Changing a minibinder against a DUF3168 protein

The starting design is a 90-residue helical minibinder that lays its second and third helices against a DUF3168 domain-containing protein from the FCB group. All structures and outcomes here are computed, so they are plausible but untested.

Target: MTALEKFQAERSRISEALNLAGVAETLYNKDNIPKNLPCAILILDSETGKHGTSRQYVDTDIAWTVFLIVNAHNVTDPDSELYTLKEKFRSYYQKLMNRDLPSIEFYTSRVDGTRLVRIAKIDLLKSGTGAGS

Starting design: MTTKERIKYLEEQAEKYEDFLYERADEVAKKKGLTQDEMVDSAYEITKEVLGKVTSDVNMADLTREEQDFLNDIWSDQFMAAFGYIKENQ

In silico complex, binder last:
């Protein structure tokens, strides 16, 4: 499997886990404006070389970032909605990828400069490396 | 066994049990009316069983990080194959 094929397969698997969790859409660019909530944004974050490979044949871990986004405008309990969505994603991701979620950060933001949302930022690391990647 | 040889062995074992995977997925798919969670859980159990056969002659404690990563890729491929079959036949 080529490095490009590995990238495509991993993105497809993560996207499927997001679909199973019930996001209305998955976006691949932070600058895209979500049309429907809840949504996910799935971003290539970084790539890290593994120890012990030659410089010509570096085996690498791809780090992905997922943003889970729910509406917070005129919603009674947006944190409950976001946490439920995150737990569904965790369950499907763990079963599909045979991996744990390492770290999750929650914060408030605005979509399109106006629409209040709650966001879960999830750092997906193939090797289980901590948050901040 | 080198890492290259072990990865090739695991790949060959995964190919060997491909028909078994689809036979087990077909048995599940015949139940009809499965919920999403039932399909996911069935695919998970099938994948566990098939990977158990794939790795039956391997000491899991002896695997390198690269070999473990390759097994996780096999796991994901097997899960998607079983889940996709069950879902398509609902």
């Amino acid at each position: 499997m080529t490095a490009l094929e590995k990238f495509q397969a991993e993105r497809s698997r993560i996207s499927e886990a997001l679909n199973l969790a019930g996001v209305a859409e998955t976006l691949y660019n932070k600058d895209n404006i979500p049309k429907n909530l809840p949504c996910a944004i799935l971003i290539l974050d970084s790539e890290t070389g593994k120890h012990g490979t030659s410089r010509q044949y570096v085996d690498t871990d791809i780090a992905w970032t997922v943003f889970l986004i729910v509406n917070a405008h005129n919603v009674t309990d947006p944190d409950s909605e976001l946490y439920t969505l995150k737990e569904k994603f965790r369950s499907y991701y763990q079963k599909l990828m045979n991996r744990d979620l390492p770290s999750i950060e929650f914060y408030t933001s605005r979509v399109d400069g106006t629409r209040l949302v709650r966001i879960a930022k999830i750092d997906l690391l193939k090797s289980g490396t901590g948050a901040g990647s | 066994m080198t890492t290259k040889e072990r990865i090739k062995y695991l790949e060959e074992q995964a190919e060997k049990y491909e028909d078994f995977l689809y036979e087990r997925a077909d048995e599940v798919a015949k139940k009809k009316g499965l919920t999403q969670d039932e399909m996911v859980d069935s695919a998970y159990e099938i994948t566990k069983e098939v990977l158990g056969k794939v790795t039956s002659d391997v000491n899991m404690a002896d695997l390198t990080r690269e070999e473990q990563d390759f097994l996780n890729d096999i796991w994901s491929d097997q899960f998607m194959a079983a889940f996709g079959y069950i879902k398509e036949n609902q």

The binder covers target L20, Y92, K95 and L96, with charged contacts nearby. Each mutant alters the incumbent, the best design so far, and is compared with it. Changes always name binder residues.

Problem: V40 rests on target Y92, R65 has no steady partner, and S76 touches target R13 and hydrogen-bonds to the L96 backbone. What does V40T+R65H+S76L do?

Solution: Predicted affinity falls sharply, and no reliable pose emerges. Leucine lacks serine's hydroxyl and threonine makes a nonpolar contact more polar, so either could contribute.

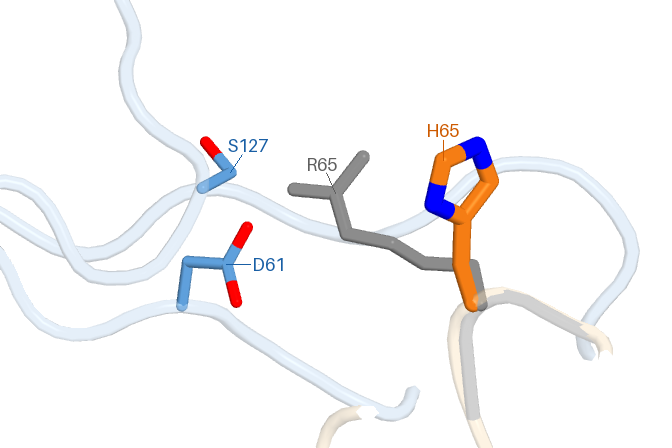
R65H on the earlier pose near target D61 and S127, with the old side chain gray, the new orange and target residues blue. These views use one predicted model apiece and draw its polar contacts as dashes; a bond that most other predictions lack is treated as absent in the text.

Problem: Q36 hydrogen-bonds to target Y92 and the L20 backbone. E66 lies near target D59, while D69 pairs with target K50 beside D61. How does Q36F+E66R+D69N fare?

Solution: Computed binding goes down and the pose shifts. F36 meets target K88 and Y92, while R66 and N69 only graze the target. Lost hydrogen bonds, including those of binder D37 and N72, may outweigh relief from acidic repulsion.

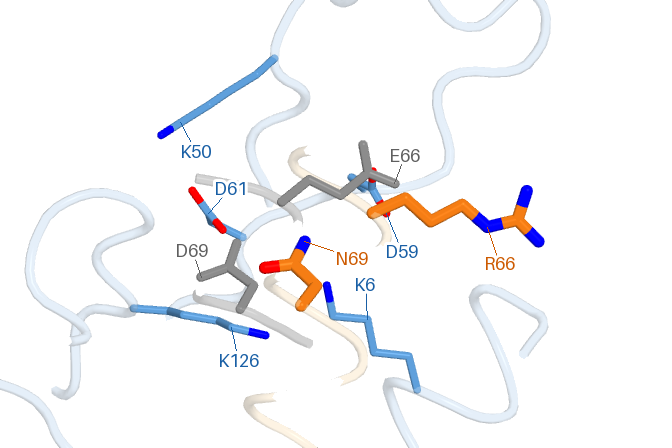
D69N and E66R with target K6, K50, D59, D61 and K126.

Problem: Y44 leans on target K95, D73 pairs with target R13 near E10, and W75 contacts target N98 and the K95 backbone. What follows from Y44K+D73A+W75T?

Solution: The mutant is predicted to bind far worse, with its placement uncertain. Removing two aromatic rings and an acid probably strips away too much support.

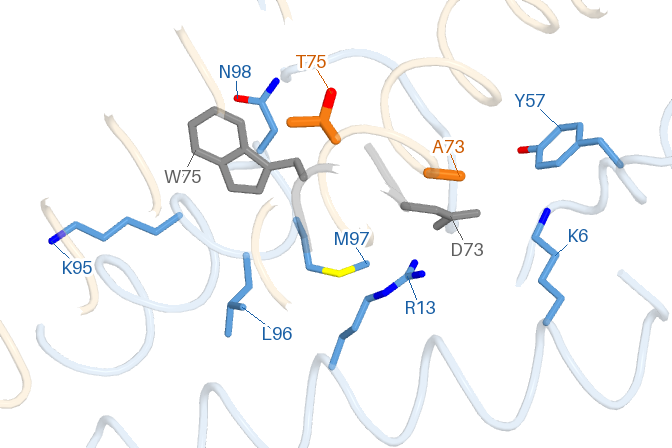
D73A and W75T among target K6, R13, Y57 and K95 to N98.

Problem: Y44 touches target K95, R65 lacks a partner, and M80 lies against target E16 and L96. Does Y44N+R65S+M80V help?

Solution: It is predicted to impair binding severely, leaving no dependable pose. The shorter side chains at 44 and 80 may fail to reach the target.

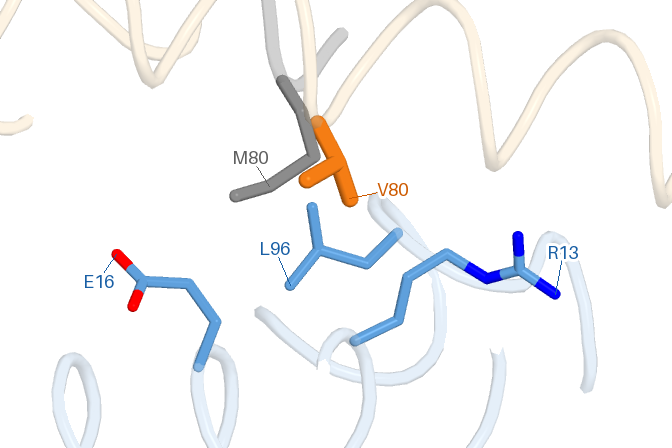
M80V beside target R13, E16 and L96.

Problem: Q36 and V40 meet target Y92, and M80 meets target L96. What about Q36F+V40I+M80L?

Solution: Computed binding drops steeply, and the binder cannot be placed with confidence. All the replacements are hydrophobic, suggesting that shape and hydrogen bonding matter here as well as nonpolar surface.

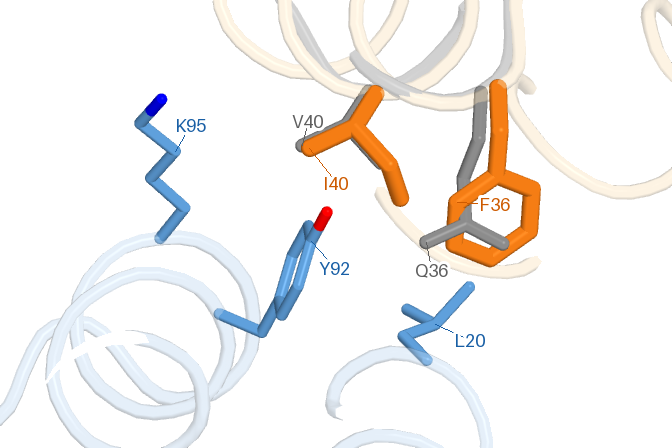
Q36F and V40I on the earlier pose, with target L20, Y92 and K95.

Problem: R65 has no steady contact, D69 pairs with target K50, and F79 covers target K95 and L96. How does R65I+D69E+F79L compare?

Solution: Predicted affinity falls a long way. I65 reaches target G130 and E69 adds a salt bridge to target K126, but L79 keeps only L96. Binder Y44 and W75 also lose K95, so loosening around that lysine is a likely cost.

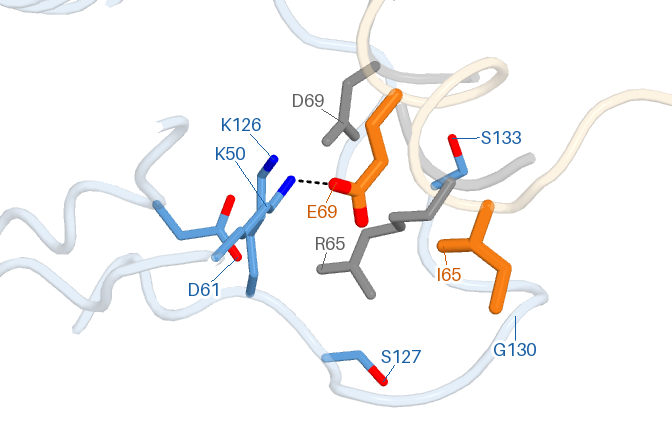
D69E and R65I with target K50, D61, K126, S127, G130 and S133.

Problem: D37 hydrogen-bonds to target Y92, while S76 and M80 both contact target L96. What does D37V+S76W+M80K bring?

Solution: Much worse binding is predicted, without a trustworthy pose. Valine cannot keep the hydrogen bond, tryptophan may crowd serine's site, and lysine brings charge toward a leucine.

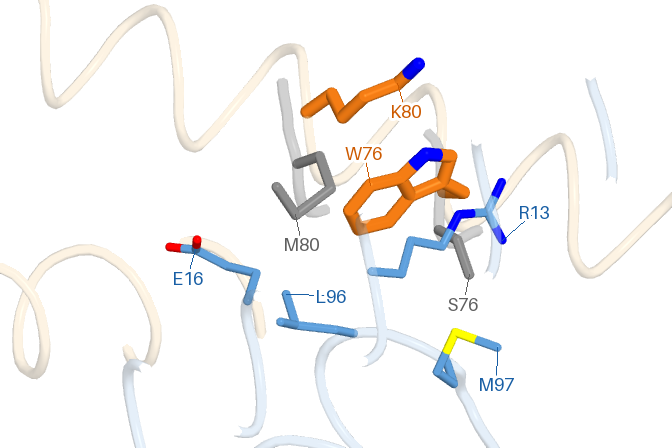
S76W and M80K near target R13, E16, L96 and M97.

Problem: Q36 hydrogen-bonds to target L20 and Y92, N72 does so to target N98, and D73 pairs with target R13. What is the effect of Q36I+N72Q+D73E?

Solution: Computed binding goes down heavily. All three replacements merely brush the target. Isoleucine has no polar group, and the extra carbon at 72 and 73 may misplace theirs.

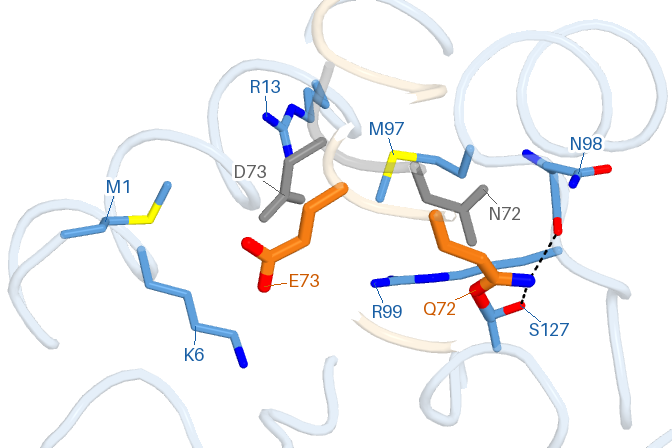
N72Q and D73E with target M1, K6, R13, M97, N98, R99 and S127.

Problem: E11 and M60 make no steady contacts, and E66 sits near target D59. How does E11I+M60T+E66R fare?

Solution: Predicted affinity rises, making this the incumbent. R66 pairs with D59 and touches target H51, while I11 and T60 have no steady partners. Binder F70 gains target Y57, although the D69 and D73 bridges to target K50 and R13 disappear. Turning repulsion into attraction plausibly helps, but E66R also appeared in a losing mutant, so its companions seem to matter.

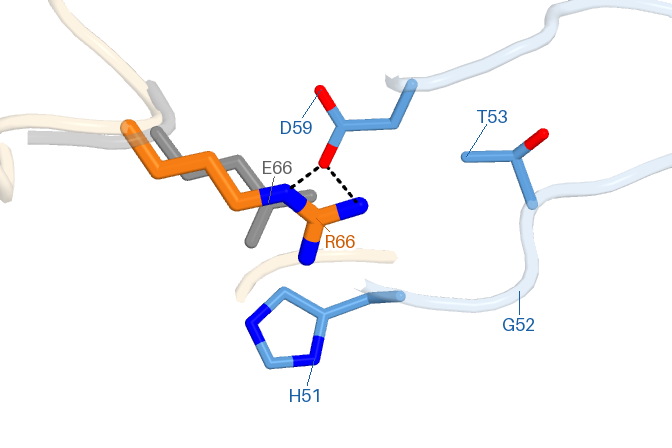
E66R, with the old binder overlaid on the new pose, near target H51, G52, T53 and D59.

Problem: Y44 touches target K95, R66 pairs with target D59, and D73 now bridges to target K6, R99 and K126. What does Y44H+R66K+D73T do?

Solution: It is predicted to impair binding. H44 retains K95 and K66 pairs with target D61, but T73 only skims target R13. Losing the acid amid those basic residues is a reasonable explanation.

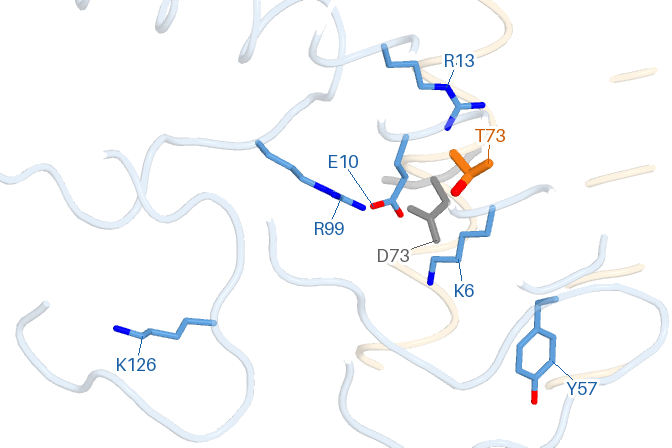
D73T among target K6, E10, R13, Y57, R99 and K126.

Problem: D41 pairs with target K95, Q68 has no steady partner, and F79 covers target K95 and L96. Is D41E+Q68K+F79V an improvement?

Solution: Predicted affinity plunges, and the pose becomes unreliable. As with leucine earlier, a smaller residue at 79 may leave this patch poorly covered.

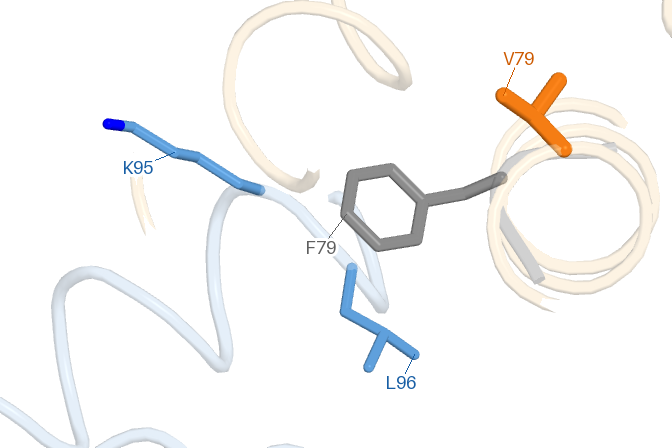
F79V on the earlier pose, beside target K95 and L96.

Problem: K4 and K8, on the first helix, lack steady contacts, and K87 pairs with target E16. What follows from K4H+K8E+K87R?

Solution: The mutant is predicted to bind better and becomes the incumbent. H4 hydrogen-bonds to and rests against target Y57, E8 meets target Q56, and R87 keeps the salt bridge. The first helix's hold on this loop probably contributes.

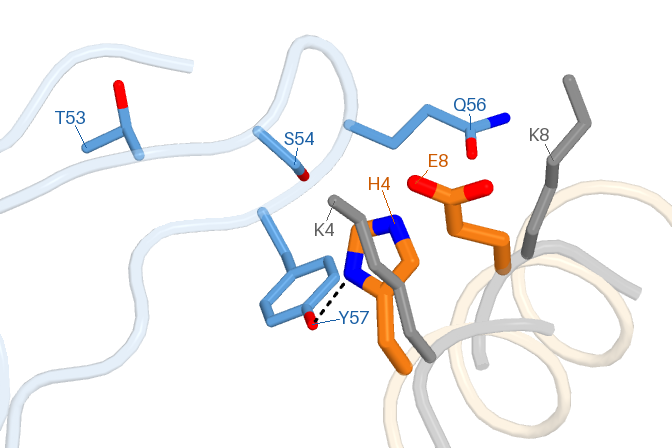
K4H and K8E with target T53, S54, Q56 and Y57.

Problem: H4 contacts target Y57, while Y17 and E18 have no steady partners. How does H4K+Y17H+E18K compare?

Solution: Computed binding goes up, and these changes are kept. The restored K4 hydrogen-bonds to the backbone of target T53 and touches S54. Binder M80 and F83 gain target R13 and E16, respectively. H17 and K18 make no steady contacts, leaving their role unexplained.

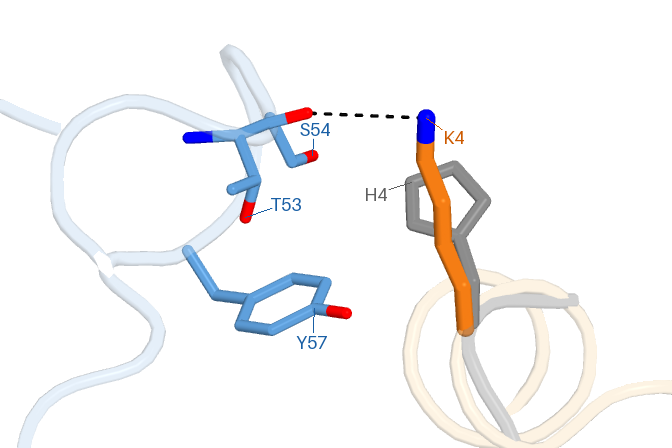
H4K near target T53, S54 and Y57.

Problem: I7 rests on target Y57, E8 contacts target S54, Q56 and Y57, and Y44 touches target K95. What about I7M+E8G+Y44K?

Solution: Far worse binding is predicted, with no convincing pose. Glycine removes a contacting side chain and may weaken the helix, while K44 could repel K95.

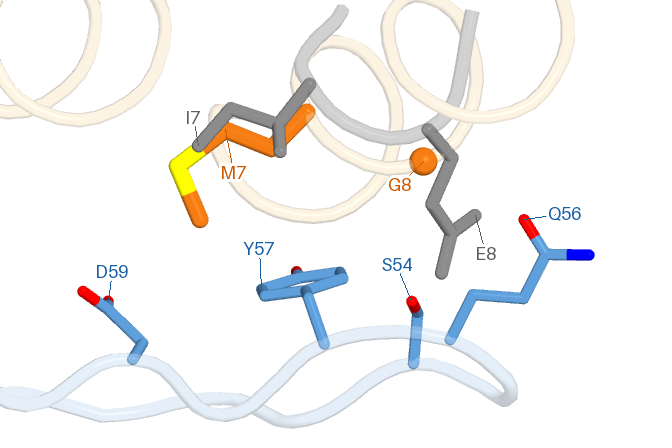
E8G and I7M with target S54, Q56, Y57 and D59.

Problem: D41 and D77 pair with target K95 and R13, respectively, and M80 lies against target R13, E16 and L96. What does D41G+D77G+M80E do?

Solution: Computed binding goes down greatly, and the binder sits differently. Neither glycine holds the target firmly. E80 pairs with R13 and touches target Y57 but nears acidic target E10. Losing the aspartates and methionine probably unseats the original arrangement.

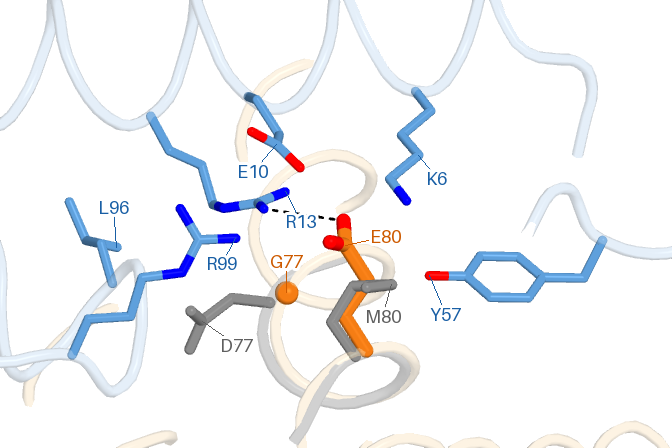
M80E and D77G, with the old binder overlaid on the new pose, among target K6, E10, R13, Y57, L96 and R99.

Problem: K4 contacts target T53 and S54, D37 hydrogen-bonds to target Y92, and F70 rests on target Y57. How does K4R+D37F+F70K fare?

Solution: Predicted affinity falls markedly. R4 and K70 have no steady partners, and F37 just grazes target K95. Binder E8 and I11 also lose target Q56, suggesting that the grip on the loop gives way.

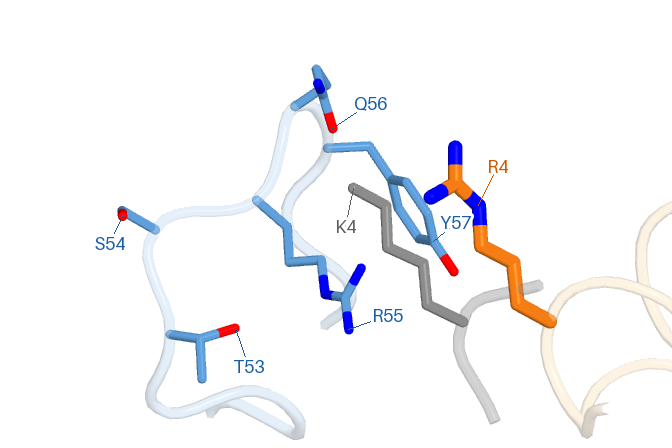
K4R beside target T53, S54, R55, Q56 and Y57.

The best design is the incumbent from H4K+Y17H+E18K. It differs from the start by K8E+E11I+Y17H+E18K+M60T+E66R+K87R and is predicted to bind far better, with a confidently modelled interface.

Final design: MTTKERIEYLIEQAEKHKDFLYERADEVAKKKGLTQDEMVDSAYEITKEVLGKVTSDVNTADLTRREQDFLNDIWSDQFMAAFGYIRENQ

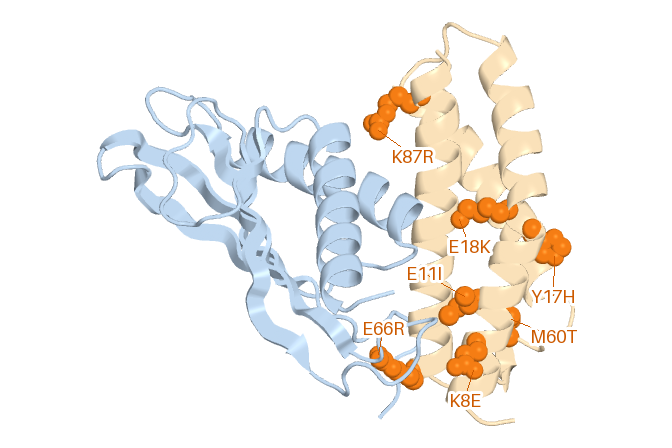
The final complex, with the target pale blue, the binder pale orange and side chains differing from the start as orange spheres.

Because changes always come together, individual preferences remain inferences. The predictions favor aromatic Y44, W75 and F79, with flexible M80, around target K95 and L96, and V40 and F83 against target L20. They favor polar Q36 and D37 at target Y92, N72 at target N98, and small S76 beside the target's L96 backbone.

They also favor complementary charges: acids at binder 41, 69, 73 and 77 facing target K95, R99, K126 and R13, and arginines at 66 and 87 facing target D59, D61 and E16. The target's T53 to Y57 loop suits polar K4 and E8 alongside nonpolar I7, I11 and F70. The predictions argue against shrinking the central aromatics, enlarging S76, replacing M80, removing paired acids or trading hydrogen-bonding side chains for hydrophobic ones.